# Changing a nanobody against RuvC, one residue at a time

The target is the crossover junction endodeoxyribonuclease RuvC from an Elusimicrobiota bacterium.

Target sequence: MKEISRVLGIDPGLERTGWAIAEKNENSKTALIASGLIETSSALSLQERLDKIYCEIKTLAEKYAPSQAAVEEIYFSKKAVSQRSTTYARGVIILALHRAKIPLSEYNPRTVKSFVSGNGNADKNQMTKAVSLIFSLKEPLTPDDVSDAAAIAFVHLRNSGFAALIEKGKKR

Starting nanobody, numbered sequentially along the chain: QVQLQESGGGLVQAGGSLRLSCAASGNISSIDAIGWYRQAPGKEREFVAAIYTNGGTLYADSVKGRFTISRDNAKNTVYLQMNSLKPEDTAVYYCASPQYGYWGQGTQVTVSS

Predicted starting complex, target first:
Amino acid sequence: MKEISRVLGIDPGLERTGWAIAEKNENSKTALIASGLIETSSALSLQERLDKIYCEIKTLAEKYAPSQAAVEEIYFSKKAVSQRSTTYARGVIILALHRAKIPLSEYNPRTVKSFVSGNGNADKNQMTKAVSLIFSLKEPLTPDDVSDAAAIAFVHLRNSGFAALIEKGKKR
Amino acid sequence: QVQLQESGGGLVQAGGSLRLSCAASGNISSIDAIGWYRQAPGKEREFVAAIYTNGGTLYADSVKGRFTISRDNAKNTVYLQMNSLKPEDTAVYYCASPQYGYWGQGTQVTVSS
């Protein structure tokens, strides 16, 4: 019996990293256990900002004990500057999860939107509303980094059994 | 497996109303949401509305206030009530849960001016 019970979803960013802890309850419905935002000031050095992100992810892994984590794939675009800072944050997050022995899966942004909202081209308002509907929230998650992290966690929860088996069962 | 079958399409004058029905059969309890999508000639398929298992709804901006999605769980049927129809609403309408690969055959809605 290998049900994924708890997933840490992450929306990486140097200034703001969204995170969410979600799990399936006894009726196979998804539940949002916790969520939040890691913020780093631009007044800090890059090294200090990355250290903070690493430490906070490590603390989340210890506190909530997720069995798996999920992140959005890097989508390379013409905005190279914002992608560079996100890549730094992502690298540190990957390292923290590796040291915590938490397997990581990646999801295409369009796939996340499609699974959550039914619309692969959903805008931020549609995504935030869809996340609230999926988790039966009374108030929308804010800022959108947190909502996006919850969306990523949901996609993994729904596909984690099959996706996790594929990742572990990669042909050797 | 899930099968979806639309009905209720037709020709209507601008300002009129139609109600589309989507009868679902099979194991639909595992589907988080069922939605309506439409495709006008020469255009990409676009999202119209979705209804979630908890009864919550989501609408495209172009149909907000005019269209209402609802469901009758006893009949396994999802409805799209379309009011104040415009010629721009002319399209083939599909009932779907796309991420699971379940699509209906489509029903034509034509709104004449």

All structures and binding outcomes here are computational predictions, and none has been measured.

1. The first round makes the change L58I in the nanobody's CDR2, where leucine rests against target S117 and K129. Computed binding goes down sharply, so the starting sequence remains the working design. The variant has no reliable modelled position on the target. Isoleucine is as hydrophobic as leucine but branches closer to the backbone, which suggests that shape matters here.

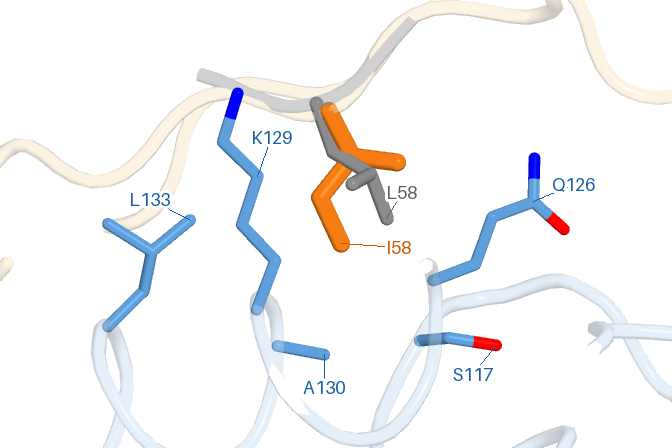
L58I, with the old side chain in gray, the new one in orange, and target residues including S117 and K129 in blue. Dashes in these pictures mark polar contacts in a single prediction; only those that persist from model to model count as bonds in the text.

2. A50T changes a CDR2 alanine that has no consistent contact with the target. It is predicted to stabilize the complex greatly and is carried into the working design. T50 hydrogen-bonds to the backbone of target S117, while binder L58 gains contact with target A130 and binder D32 loses contact with target F154. Threonine probably helps by supplying a hydroxyl on a side chain small enough to fit.

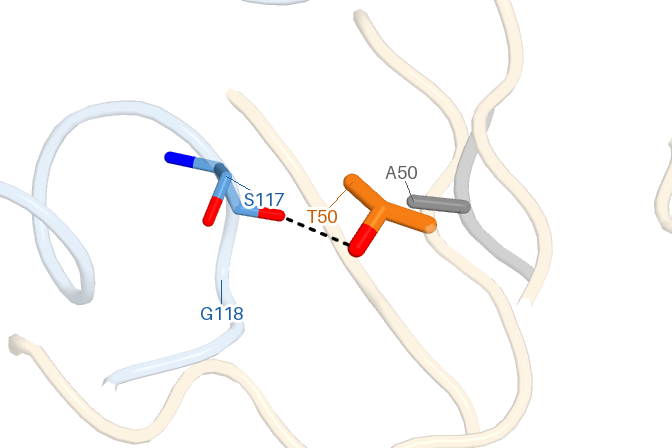
A50T beside target S117 and G118.

3. In CDR3, Y100F removes the hydroxyl from a tyrosine that lies against target R158 and hydrogen-bonds to it. Computed binding is essentially unchanged, and Y100 stays. The phenylalanine gives up R158 and meets target F162 instead, so an aromatic contact may roughly make up for what is lost.

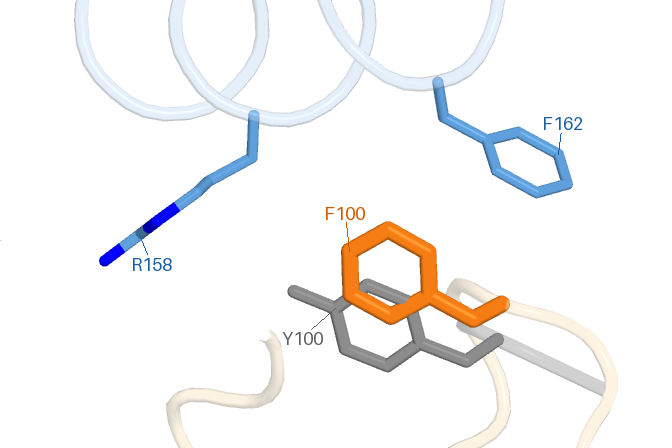
Y100F with target R158 and F162.

4. Y59F makes the same substitution in CDR2, at a residue whose backbone hydrogen-bonds to target Q126. Predicted affinity holds about level, and the working design keeps Y59. The bond persists with phenylalanine, as one made by the main chain can, and the hydroxyl appears to contribute little.

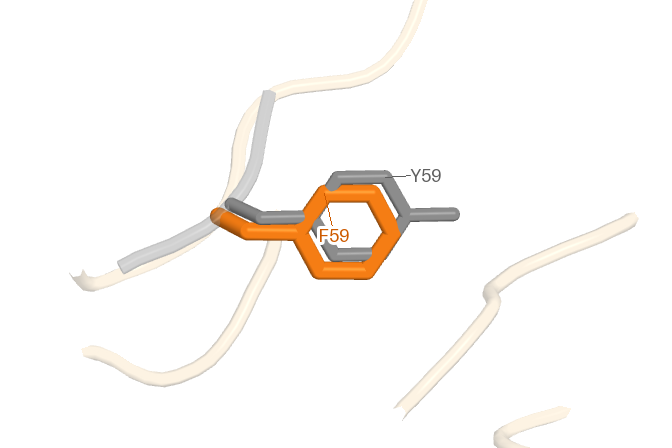
Y59F in close-up, with no target residue near enough to draw.

5. L58G removes the CDR2 side chain that now nestles among target S117, K129, A130 and L133. The variant is expected to be a much weaker binder and is set aside. No dependable bound arrangement emerges. Glycine presumably leaves bare the helical surface that leucine covers, and it may also loosen the loop.

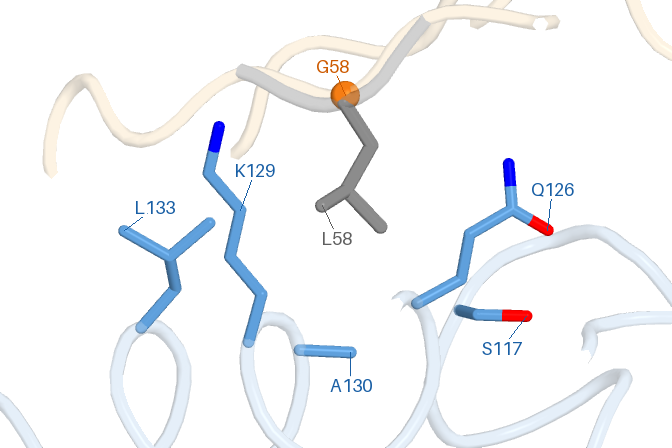
L58G among target S117, K129, A130 and L133.

6. Y52I replaces a CDR2 tyrosine that hydrogen-bonds to the backbone of target V116 and leans on target L133 and I134. The change is predicted to destabilize the complex severely, so Y52 is retained. The variant's contacts are too uncertain to read, but isoleucine has neither the ring nor the hydroxyl, and hydrophobicity alone seems insufficient.

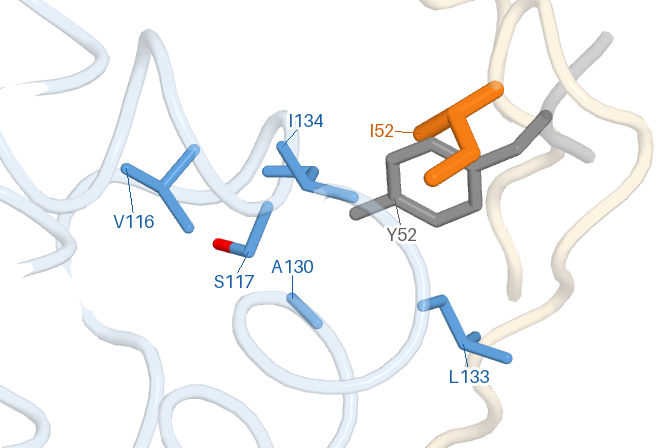
Y52I near target V116, L133 and I134.

7. T50H puts an imidazole ring where the CDR2 threonine bonds to the backbone of target S117. Computed binding falls steeply, and T50 stays. Histidine keeps that bond and presses against target S117 and G118, while binder D32 regains target F154. These contacts do not explain the loss, though the ring may be too bulky so close to the target's main chain.

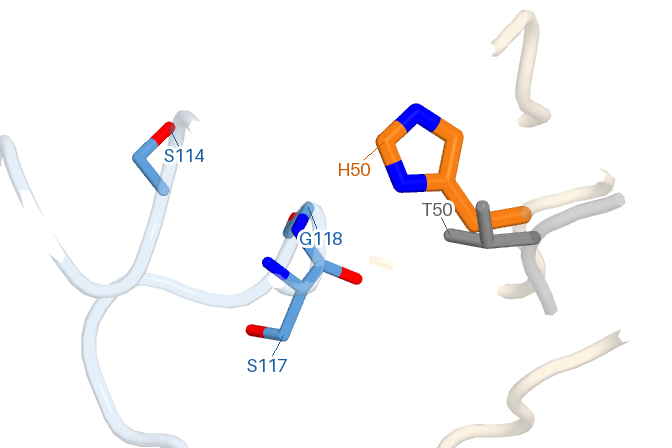
T50H alongside target S114, S117 and G118.

8. Y52L tries leucine in place of the CDR2 tyrosine that reaches target V116, L133 and I134. This is expected to reduce affinity greatly and is not adopted. The nanobody cannot be placed with confidence. Since leucine fares like isoleucine, the likely problem is the loss of tyrosine's features, wherever the replacement branches.

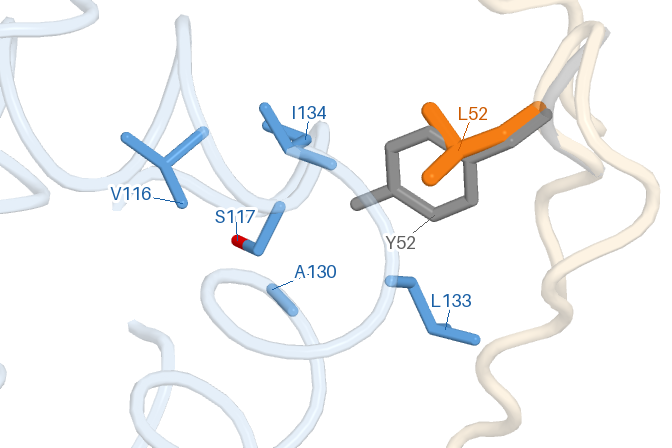
Y52L with target V116, A130, L133 and I134.

9. With L58N, an amide replaces the CDR2 leucine lying against target S117, K129, A130 and L133. A far weaker binder is predicted, and the working design keeps leucine. How the variant would sit is unresolved. Asparagine has a similar outline but is polar, so this patch probably needs a nonpolar surface as well as a matching shape.

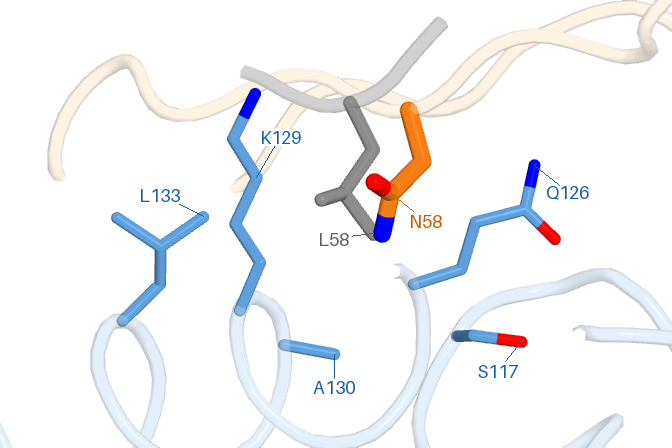
L58N facing target S117, K129, A130 and L133.

10. G56Q adds a polar side chain to a CDR2 glycine that only grazes target L133. Computed binding drops a long way, and G56 is kept. There is no trustworthy complex to inspect. Glycine may be needed because space is tight, or because the loop uses backbone angles that other residues adopt poorly.

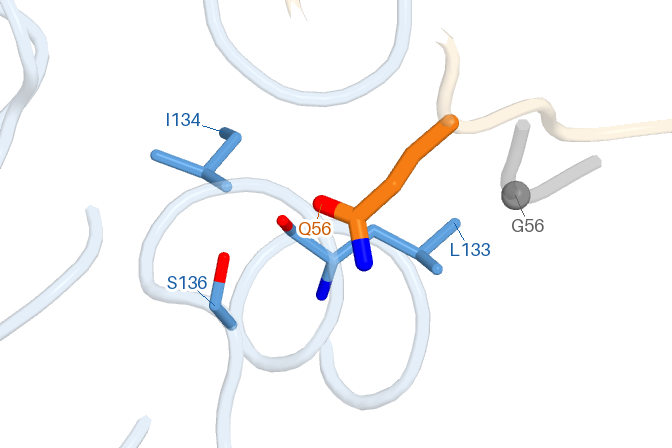
G56Q near target L133, I134 and S136.

11. T57I alters a CDR2 residue that hydrogen-bonds through its backbone to target K129. The change is expected to reduce affinity, so threonine stays. Isoleucine makes the same bond, leaving the decline unexplained by contacts. A larger, wholly nonpolar side chain may suit this part of the loop less well.

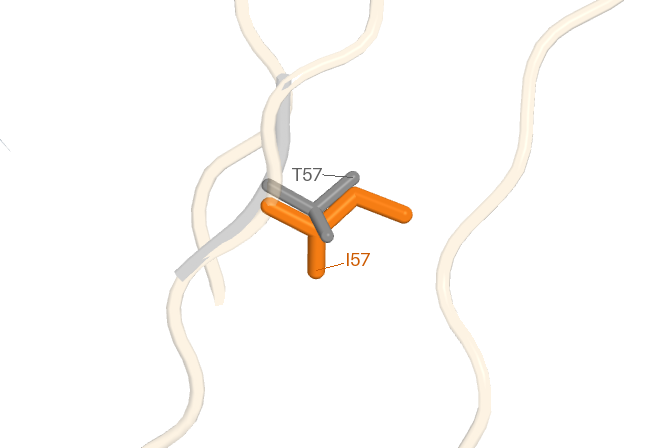
T57I in close-up, with no target residue within drawing range.

12. G56M places a flexible, nonpolar side chain at the CDR2 glycine that brushes target L133. The complex is predicted to be strongly destabilized, and the change is dropped. No convincing binding mode is found. Methionine and glutamine differ in polarity yet fare alike, which points toward size or backbone geometry.

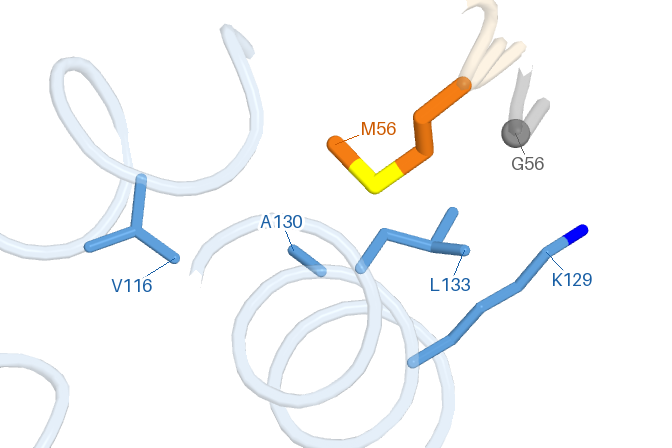
G56M with target V116, K129, A130 and L133.

13. N54V changes a CDR2 asparagine that hydrogen-bonds to target S136 and to the backbone of target L133. Computed binding goes down, and N54 remains. Valine makes only glancing contact with those residues, and binder Y100 no longer lies against target R158. Losing the amide's hydrogen bonds is the likeliest cost.

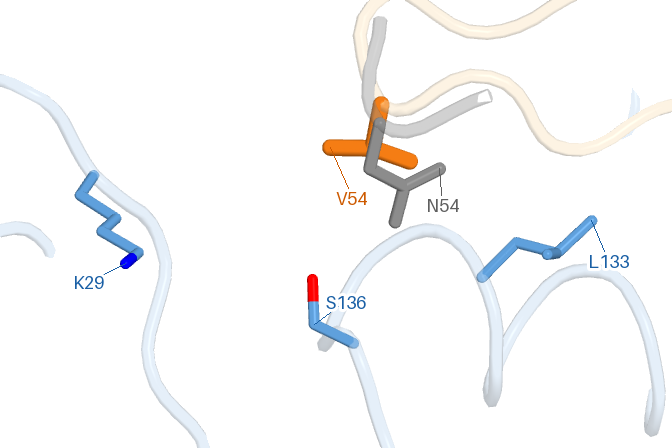
N54V near target K29, L133 and S136.

14. T57S trims a methyl group from the CDR2 threonine whose backbone bonds to target K129. Expected affinity is about the same, so the working design is left alone. Serine preserves the bond. Taken with T57I, this suggests that the methyl is dispensable and that a small, polar side chain is preferred.

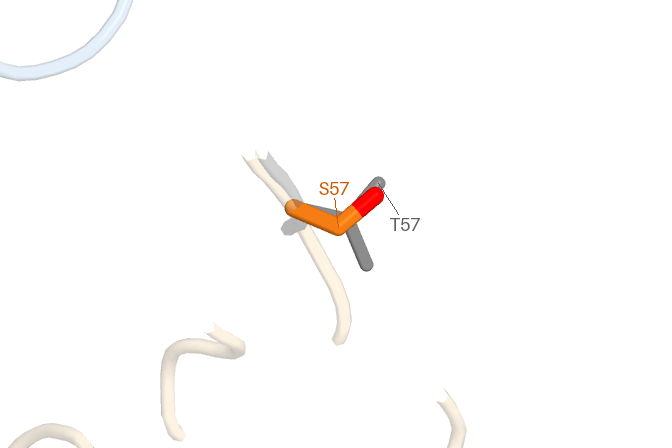
T57S in close-up, with no target residue close enough to show.

15. G56R introduces a long, positively charged side chain where the CDR2 glycine skims target L133. The variant is expected to bind far more weakly and is not taken forward. Its placement on the target is uncertain. Polar, nonpolar and charged replacements now agree, implying a need for glycine's smallness or flexibility, although all three are fairly large.

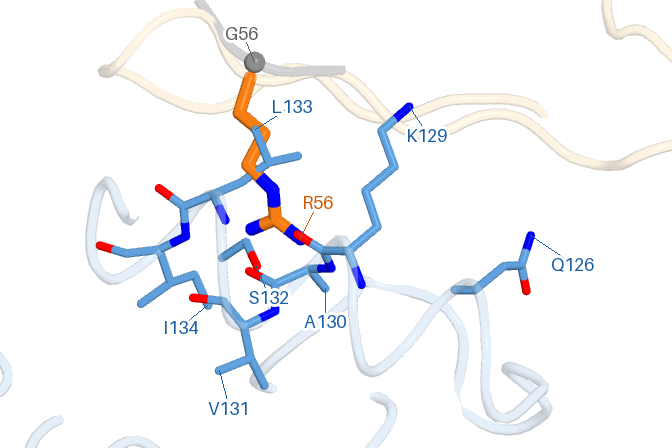
G56R beside target Q126 and the stretch from K129 to I134.

16. N54F substitutes an aromatic ring for the CDR2 amide that bonds to target L133 and S136. It is predicted to destabilize the complex, and asparagine is retained. F54 settles against target L133 and I134, and binder Y100 picks up target F115. The hydrogen bonds are gone, as with valine, and the added nonpolar contact apparently does not repay them.

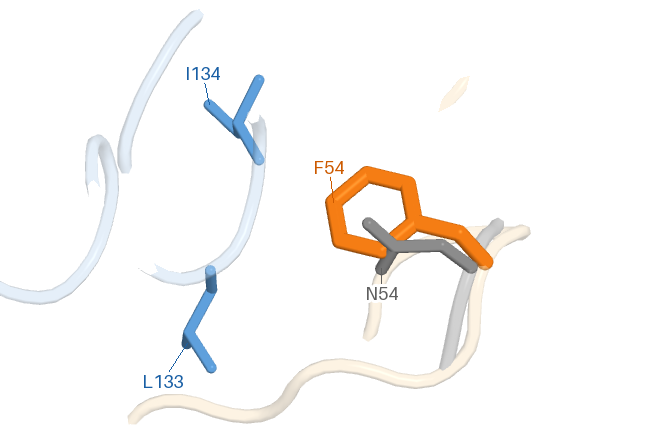
N54F next to target L133 and I134.

17. Y52Q puts a flexible amide in place of the CDR2 tyrosine that bonds to target V116 and covers target L133 and I134. Computed binding goes down heavily, so Y52 stays. The modelling gives no firm picture of the complex. With polar and aliphatic replacements both faring poorly, the site probably needs tyrosine's ring, perhaps together with the hydroxyl it positions.

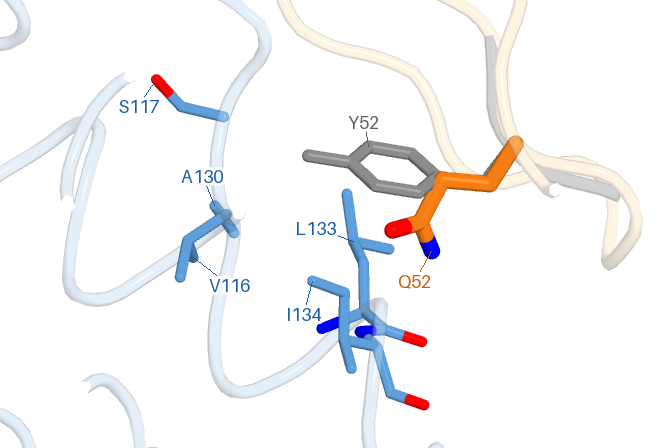
Y52Q among target V116, S117, L133 and I134.

18. P98I replaces a CDR3 proline that makes no lasting contact with the target. The change is expected to enhance affinity and joins the working design. I98 rests on target F115 and G118. Binder Q99 gains a hydrogen bond to the backbone of target F115 and contact with target F154, and binder Y52 reaches target A130. Binder D61 no longer sits near the like-charged target D123, while binder Y100 stops lying against target R158. The benefit may come from the new hydrophobic contact, from lifting proline's constraint on the loop, or from both.

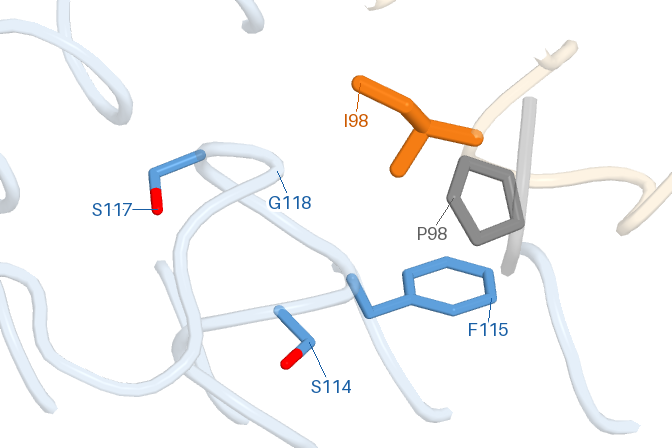
P98I with target S114, F115, S117 and G118.

The best design overall carries A50T and P98I. Its interface is modelled with confidence, and it is expected to be a much stronger binder than the starting nanobody.

Final sequence: QVQLQESGGGLVQAGGSLRLSCAASGNISSIDAIGWYRQAPGKEREFVATIYTNGGTLYADSVKGRFTISRDNAKNTVYLQMNSLKPEDTAVYYCASIQYGYWGQGTQVTVSS

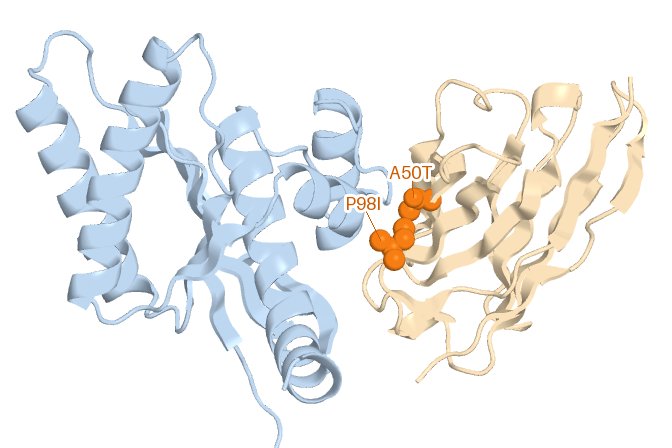
The whole final complex, with the target in pale blue, the binder in pale orange, and the side chains changed by A50T and P98I as orange spheres.

Against this target, the predictions favor a binder that hydrogen-bonds to the main chain from F115 to G118. Binder Q99, Y52, T50 and framework Y37 meet the backbone of target F115, V116, S117 and G118, respectively. Around them, binder F47 lies against target G118 and N119, the backbones of binder T57 and Y59 bond to target K129 and Q126, and binder D32 forms a salt bridge with target R158.

In the binder's CDR2, the favored side chains are a small hydrogen-bonding one at 50, tyrosine at 52, asparagine at 54, glycine at 56, threonine or serine at 57, and leucine at 58. In CDR3, hydrophobic isoleucine is favored over proline at 98. Binder positions 59 and 100 accept either tyrosine or phenylalanine. The predictions argue against bulk at 50 or 56, nonpolar replacements at 54 or 57, losing the ring at 52, and altering the shape or polarity of L58. Extra contacts alone are a poor guide, since histidine at 50 and phenylalanine at 54 both add packing while computed binding goes down.